An arginine stands out on one loop of this site, next to a glycine- and proline-rich stretch and a largely nonpolar helix face that also carries a glutamate. The target is a thiamine-binding protein domain-containing protein from Actinomycetota, and the binder is an antibody Fv.

Target sequence: MIRVEFTIEPFIEGRPGPHVLAAIAAVESHGLTVEFGPFASEFRADDPTVFSAVSSLISEAYGNGATHVNIHLEKVAS

Starting design: VH: QVQLVQSGAEVKKPGASVKVSCKASGYTSTSYILNWMRQAPGQGLEWMGWIFSGFGGTTYADKFQGRVTFTLDTSISTAYMELSRLRSDDTAVYYCAREALIDSFLAILYWGQGTLVTVSS VL: DVVMTQSPLSLPVTLGQPASISCRSSQSLVESDGDTKLHWYLQKPGQSPQLLIYLVSKRASGVPDRFSGSGSGTDFTLKISRVEAEDVGVYYCMQELDGLFTFGQGTKLEIK

The two are predicted to dock like this:
């Protein structure tokens, strides 16, 4: 199981931009739930699902005005 | 297709509160921005504010600050608008409206059917 | 506070003729991303509002090409090249600076 933590620039304080919402929708389209932290969003899944979801996340973020996508991947106990 | 179905018409007395619900159905993301508007009889549209489902972050129009509260129950895909200390000029049709992505731009696109709130003594 | 002023407030039009609606804002609607945050909505009789034009000039899905939007900064125009019976309703401009929204007063279009 992998935990994915991500942020997408530019930051729009107080209100998510189209790049953020498109990226979240891409992750959700893989049957995953995105959880929000103070400065980053996260999700967890098995390895193949994470790889597919991260690919979609990056594609949708840059397709909708992202300038930077920051991703941290951490292997966690299953 | 996102569909927003609002709760039914309400009649309230001055000084009471009203809570209008807005339930989403169809294909929807769980991360969204929902706006609330109202329209007094024979009058124009008036924006009341929005809520973001991610943090529950809110922005209220200055006119309604201190009287309106937006909340969410994500387990049933339902948003609520509560307006307190009602007066007769709060009589209006209240709308929820969801933002959606169009060509990389977020637009207020899907509207509920409206909820008539009548405030009379 | 951004003030949105529409003119005319009542617009009787002969079927098949052009119509033009003006919208003016009290301040520039150009944001740092380069977009001008002005949109148009139509509320047909007995219906909820529907998006017509976004970002000044872009037509929403299903909106006929007889509708066009233009303008810059503070002055905006919605044009209908040939009014049809189905175009009856109230037209609103709406601004969206810093995630805060304001509607114009509305323009009621009627067939005379």
């Amino acid at each position: 199981m992998i935990r994915v933590e991500f942020t997408i620039e530019p930051f729009i304080e107080g209100r998510p931009g189209p790049h953020v919402l498109a990226a979240i929708a891409a992750v959700e389209s893989h049957g995953l739930t995105v959880e929000f932290g103070p400065f980053a969003s996260e999700f967890r899944a098995d390895d193949p699902t994470v790889f597919s979801a991260v690919s979609s996340l990056i594609s949708e973020a840059y397709g909708n005005g992202a300038t930077h996508v920051n991703i941290h991947l951490e292997k966690v106990a299953s | 297709q996102v569909q927003l179905v609002q709760s039914g018409a309400e009649v309230k007395k001055p000084g009471a509160s009203v809570k209008v619900s807005c339930k989403a159905s169809g294909y929807t993301s769980t991360s969204y921005i929902l706006n609330w508007m109202r329209q007094a009889p024979g009058q124009g549209l008036e924006w009341m504010g929005w809520i973001f489902s991610g943090f529950g972050g809110t922005t209220y129009a200055d006119k309604f600050q201190g009287r309106v509260t937006f909340t969410l129950d994500t387990s049933i895909s339902t948003a609520y608008m509560e307006l307190s200390r009602l007066r007769s000029d709060d009589t209006a049709v209240y709308y929820c409206a969801r933002e959606a992505l169009i060509d990389s731009f977020l637009a207020i696109l899907y509207w509920g059917q409206g909820t008539l709130v009548t405030v009379s003594s | 506070d951004v003030v949105m002023t529409q003119s005319p407030l009542s617009l009787p039009v002969t079927l098949g003729q052009p119509a033009s609606i003006s919208c003016r804002s009290s301040q520039s609607l150009v944001e740092s991303d380069g977009d001008t945050k002005l949109h148009w909505y139509l509320q047909k009789p007995g219906q909820s509002p529907q998006l017509l034009i976004y970002l000044v000039s872009k037509r929403a899905s299903g909106v006929p090409d007889r509708f066009s939007g233009s303008g810059s900064g503070t002055d905006f125009t919605l044009k209908i090249s040939r009014v049809e019976a189905e175009d009856v309703g109230v037209y609103y401009c709406m601004q969206e600076l810093d995630g805060l929204f304001t509607f114009g007063q509305g323009t009621k279009l009627e067939i005379k």

Structures and binding changes alike are computed, not measured, and reflect how a structure prediction model rates each variant's interface. Residues are numbered sequentially along each chain, not by an antibody scheme. Each trial is built on, and compared with, the best design so far, called the reference.

In the starting design, target R15 forms salt bridges with heavy-chain E99 and light-chain E96, and lies against heavy-chain I33 and W50 and light-chain F101. CDR-H3 covers target G17, P18, L21 and A22 and reaches G63 and N64. CDR-H1 hydrogen-bonds to target E28, while CDR-H2 phenylalanines meet target F36.

Trial 1 is heavy-chain L106E, and its predicted outcome is a less stable complex. In CDR-H3, the leucine rests on target G17, P18 and L21, whereas the glutamate reaches only P18 and L21. Heavy-chain S104 also loses its hydrogen bond to target G63, and light-chain F101 leaves target R15. The likely cost is pressing a carboxylate against a nonpolar patch that cannot replace the water around it. The leucine stays.

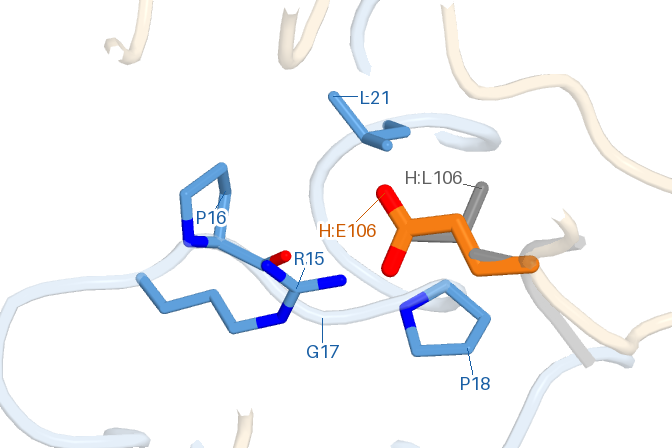
Heavy-chain L106E, with the old side chain in gray, the new one in orange, and target residues including G17, P18 and L21 in blue. In every panel, a dashed line is a polar contact in that particular model; the discussion ignores those that don't recur across predictions.

If trial 2's heavy-chain S104A were made, binding is predicted to be about the same. This CDR-H3 serine hydrogen-bonds to target N64 and the backbone of target G63. Alanine gives up those bonds but still touches N64, and light-chain F101 again parts from target R15. The hydroxyl seems to add little, perhaps because water serves its partners equally well. The edit is not kept.

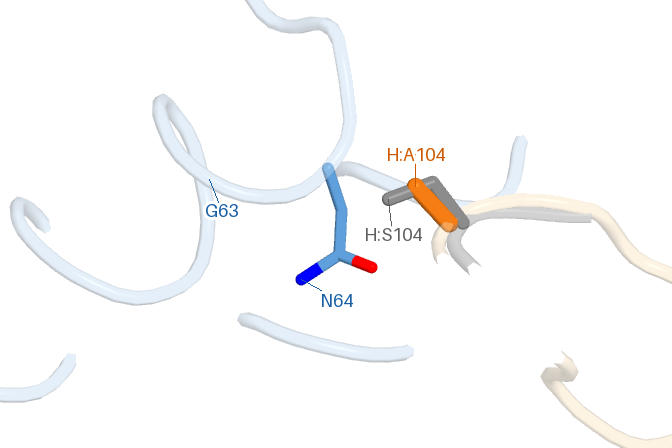
Heavy-chain S104A beside target G63 and N64.

In trial 3, modelling heavy-chain S29V/I33L/F55N with light-chain E96P suggests far poorer binding. In the reference, heavy-chain S29 hydrogen-bonds to target E28, I33 sits against target R15, P16 and L21, and F55 covers target F36 and G37, while light-chain E96 pairs with target R15. The variant cannot be placed reliably, so its contacts are unknown. Losing a hydroxyl, an aromatic ring and a charge together could explain the drop, but no single edit can be blamed. None is carried forward.

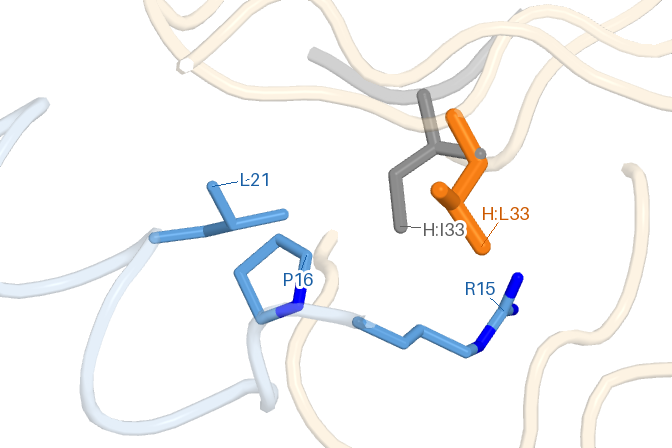
Heavy-chain I33L, laid onto the earlier design's pose, with target R15, P16 and L21.

Carrying heavy-chain I33V/S104G/L106R and light-chain F101L, the modelled complex of trial 4 appears much less stable than the reference. The original residues touch the target from R15 to L21 and at G63 and N64; the replacements yield no dependable pose. Arginine at heavy-chain 106 would put a charge on the nonpolar patch, as glutamate does, though the smaller side chains elsewhere may also contribute. The reference stands.

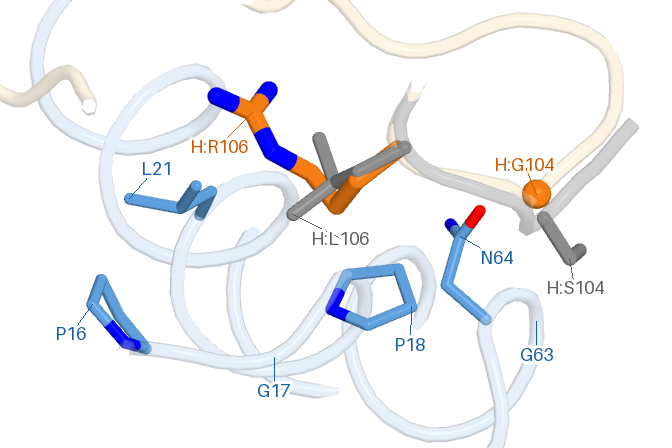
Heavy-chain S104G/L106R with target P18, L21, G63 and N64.

Trial 5 assesses heavy-chain L106I, and the binder is predicted to perform like the reference. Isoleucine covers target G17, P18 and L21 just as leucine does, consistent with a need for aliphatic character more than for one exact shape. Heavy-chain F52 loses target F36, and light-chain E96 and F101 lose their salt bridge and packing with target R15, all without evident net cost. Leucine is retained.

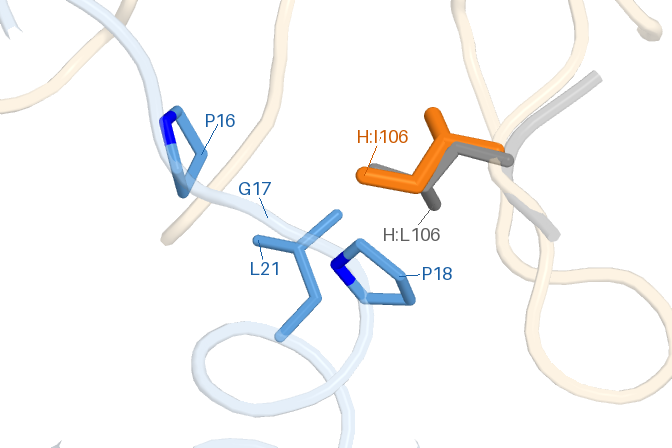
Heavy-chain L106I against target P16, G17, P18 and L21.

With heavy-chain T30K installed in trial 6, the Fv is expected to be a better binder. In CDR-H1, the threonine hydrogen-bonds to target E28 through both backbone and side chain. Lysine keeps the backbone bond, lies along E28 and reaches target T33 with a hydrogen bond. Neighbouring heavy-chain S31 gains a bond to target E28, while light-chain F101 loses target R15. A long, positive side chain plausibly suits this acidic spot, although no salt bridge appears. This variant becomes the reference.

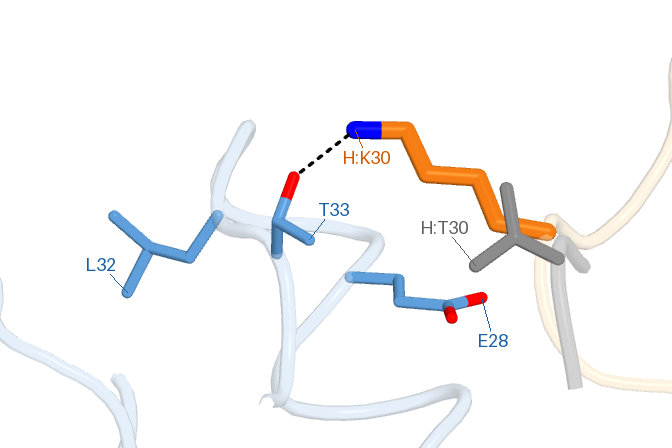
Heavy-chain T30K with target E28, L32 and T33.

Trial 7 is heavy-chain I33L, and its computed outcome is a complex of about unchanged stability. The CDR-H1 isoleucine touches target R15, P16 and L21. Leucine keeps R15 and P16 but misses L21, and heavy-chain W50 picks up contact with target G14. A nonpolar side chain of the same size apparently serves about as well. Isoleucine stays.

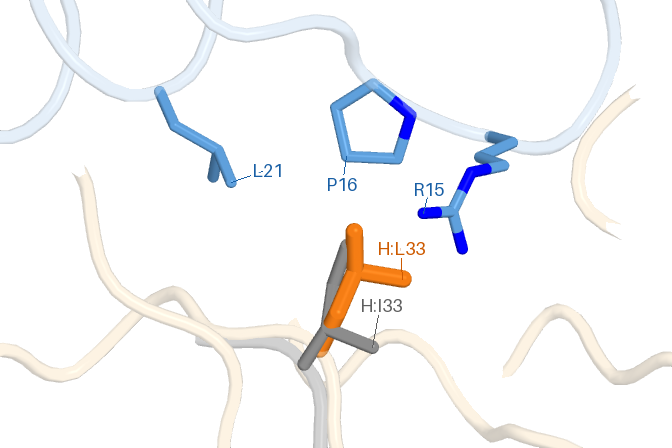
Heavy-chain I33L beside target R15, P16 and L21.

If trial 8's heavy-chain S31T/G57K/L101I/S104A were made, binding would be expected to improve. Heavy-chain T31 loses the serine's backbone bond to target E28 but keeps the side-chain bond and nestles against target I24 and F36. In CDR-H2, K57 reaches target G14, where glycine has no lasting contact. In CDR-H3, I101 adds target L21 to the P18 and A22 that leucine touches, and A104 rests on target N64 without the serine's hydrogen bonds.

Meanwhile heavy-chain K30 no longer lies along target E28, and heavy-chain F52 loses target L21 and F36. The new packing may outweigh these losses, but the credit cannot be divided; S104A alone is neutral in trial 2. All four edits pass into the new reference.

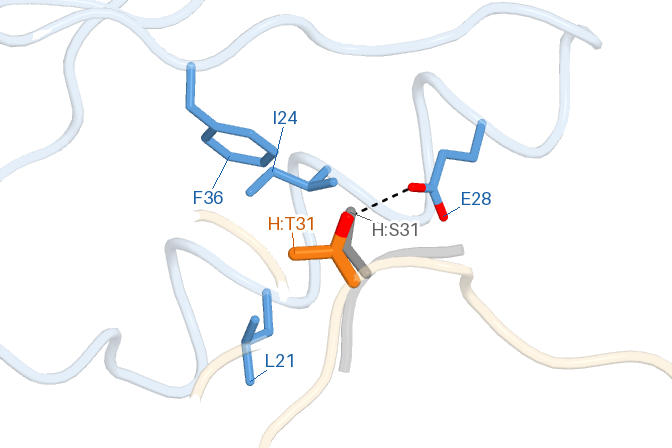
Heavy-chain S31T with target L21, I24, E28 and F36.

For trial 9, modelling heavy-chain I33W/I101V/L106D with light-chain E96I points to much weaker binding. The three heavy-chain residues normally cover the target's R15 to P18 stretch, L21 and A22, whereas light-chain E96 now only grazes target R15. No trustworthy pose emerges for the variant. Tryptophan may crowd heavy-chain position 33, and aspartate again brings charge to 106, but both explanations are inferences. The edits are dropped.

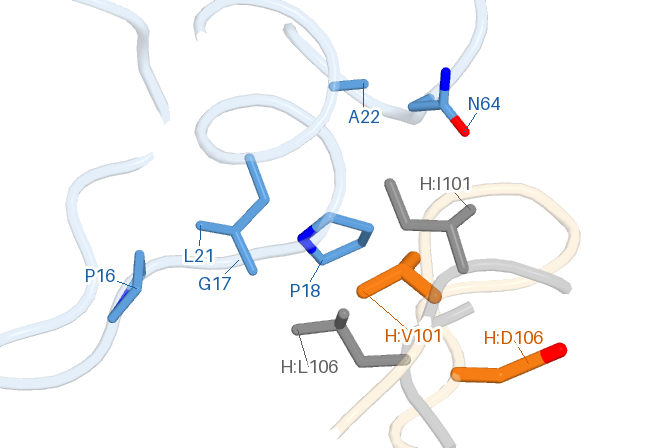
Heavy-chain I101V/L106D, laid onto the earlier design's pose, with target G17, P18, L21 and A22.

Carrying heavy-chain K30T/T31S/I33E and light-chain G34E, trial 10's computed complex appears far less stable than the reference. Heavy-chain T30 regains its side-chain bond to target E28, while S31 keeps target I24 but loses F36 and E28. Heavy-chain E33 forms a salt bridge with target R15 and gives up target P16 and L21. Light-chain position 34, in CDR-L1, makes no sustained contact either way.

Elsewhere, heavy-chain S29 meets target A25, heavy-chain F52 regains target L21, and light-chain E96 pairs with target R15 again. The added salt bridges do not rescue the design. Lost nonpolar cover, crowded negative charge and the reversal of earlier edits may each play a part. The reference is unchanged.

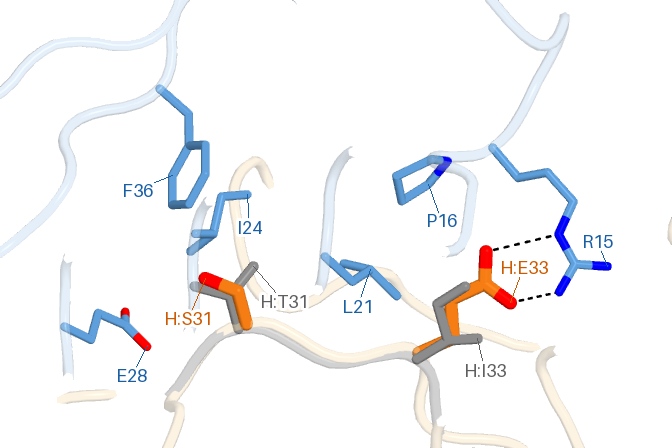
Heavy-chain T31S/I33E with target R15, P16, L21, I24, E28 and F36.

Trial 11 assesses heavy-chain F105T, which is predicted to match the reference. Phenylalanine and threonine both merely brush target P18, so this CDR-H3 side chain probably contributes little to the interface. The edit is not adopted.

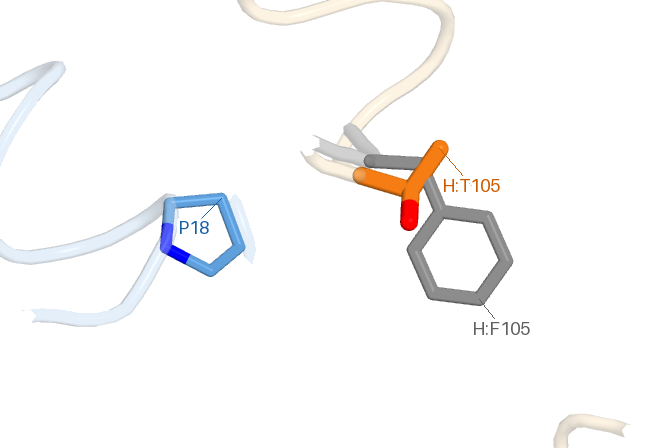
Heavy-chain F105T near target P18.

With heavy-chain S29V/E99Y/I101W/A104Y installed in trial 12, the Fv is predicted to be a far inferior binder. The edits remove the hydroxyl that bonds to target E28 and the carboxylate that pairs with target R15. They also put large rings where smaller side chains meet target P18, L21, A22 and N64. The variant's placement is uncertain, so lost charge pairing and crowding are only possible causes. Nothing is kept.

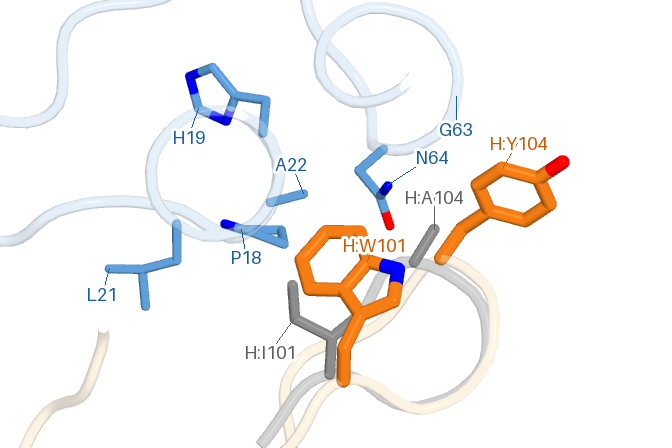
Heavy-chain I101W/A104Y, laid onto the earlier design's pose, with target P18, L21, A22 and N64.

Trial 13 is heavy-chain T31W/I33Y/G54W/A104L, and its predicted outcome is a strongly destabilized complex. In the reference, heavy-chain T31 and I33 fit against the target's helix and arginine loop, G54 of CDR-H2 skims target F36, and A104 touches target N64. The model finds no convincing arrangement for the variant. Every edit adds bulk, which suggests a lack of room at one or more of these positions. The reference holds.

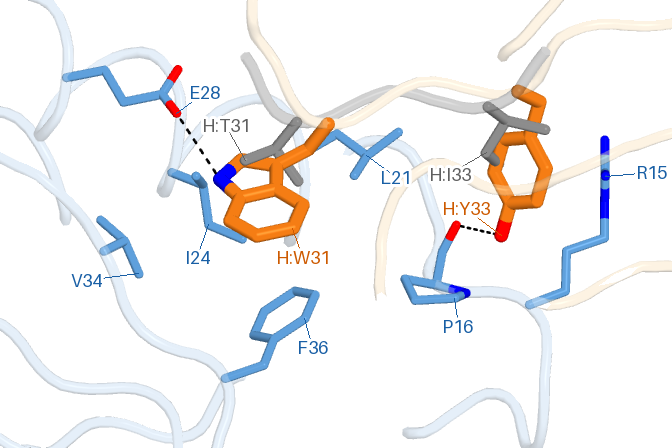
Heavy-chain T31W/I33Y with target R15, P16, L21, I24, E28 and F36.

If trial 14's heavy-chain K30D/G54V/I101Q and light-chain E96W were made, binding would be expected to suffer severely. Heavy-chain K30 bonds to target E28 through its backbone, and I101 covers target P18, L21 and A22; the other two positions make only glancing contact. Without a reliable pose, the new contacts cannot be read. Aspartate might repel target E28, and glutamine might suit the nonpolar helix face poorly. These edits are discarded.

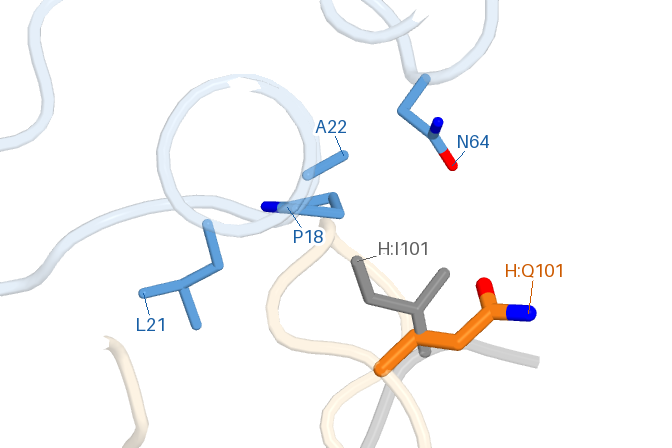
Heavy-chain I101Q, laid onto the earlier design's pose, with target P18, L21, A22 and N64.

In trial 15, modelling light-chain D98Q suggests essentially unchanged binding. Neither residue at this CDR-L3 position holds a contact with the target, which probably explains why removing the charge matters so little. Aspartate stays.

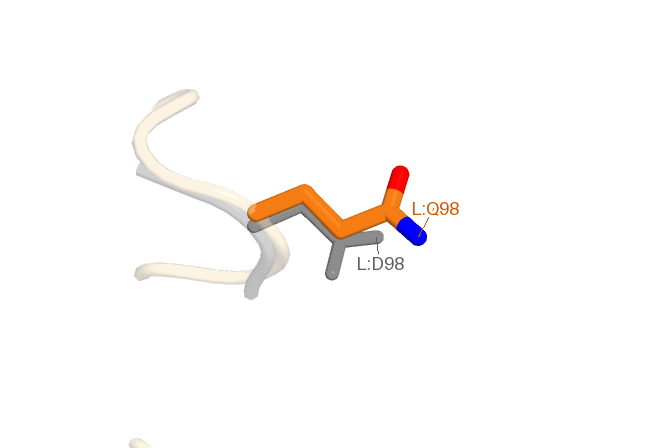
Light-chain D98Q, with no target residue close enough to be drawn.

The best design overall is that of trial 8, which differs from the start by heavy-chain T30K/S31T/G57K/L101I/S104A. It is predicted to bind far better than the starting design, and its interface is modelled with confidence.

Final design: VH: QVQLVQSGAEVKKPGASVKVSCKASGYTSKTYILNWMRQAPGQGLEWMGWIFSGFGKTTYADKFQGRVTFTLDTSISTAYMELSRLRSDDTAVYYCAREAIIDAFLAILYWGQGTLVTVSS VL: DVVMTQSPLSLPVTLGQPASISCRSSQSLVESDGDTKLHWYLQKPGQSPQLLIYLVSKRASGVPDRFSGSGSGTDFTLKISRVEAEDVGVYYCMQELDGLFTFGQGTKLEIK

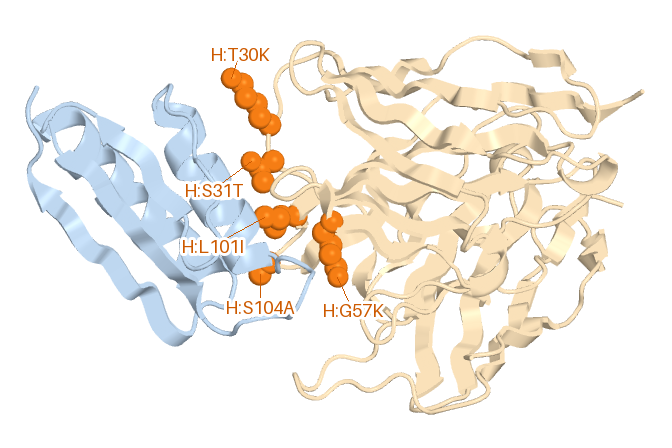
The whole final complex, with the target in pale blue, the binder in pale orange and the side chains that differ from the start as orange spheres.

Against this target, the predictions favor medium-sized aliphatic side chains at heavy-chain 33, 101 and 106, covering target P16, P18, L21 and A22. Leucine and isoleucine are about interchangeable at 33 and 106. Around target E28, the favored heavy-chain residues are a hydrogen-bonding serine at 29, lysine at 30, and a threonine at 31 that also meets target I24 and F36. The best design pairs target R15 with heavy-chain E99, sets heavy-chain W50, F52 and F55 against target R15, P16 and F36 respectively, and reaches target G14 with heavy-chain K57, though none of these is tested alone. Alanine suffices at heavy-chain 104, and heavy-chain 105 and light-chain 98 tolerate the edits tried.

The clearest thing to avoid is charge on the nonpolar patch beneath heavy-chain 106. Less certainly, since the evidence comes from combined edits, the predictions disfavor acids at heavy-chain 30 and 33, a polar residue at 101, and large aromatics at 31, 33, 101 and 104. They favor keeping the nonpolar fit over trading it for another salt bridge to target R15.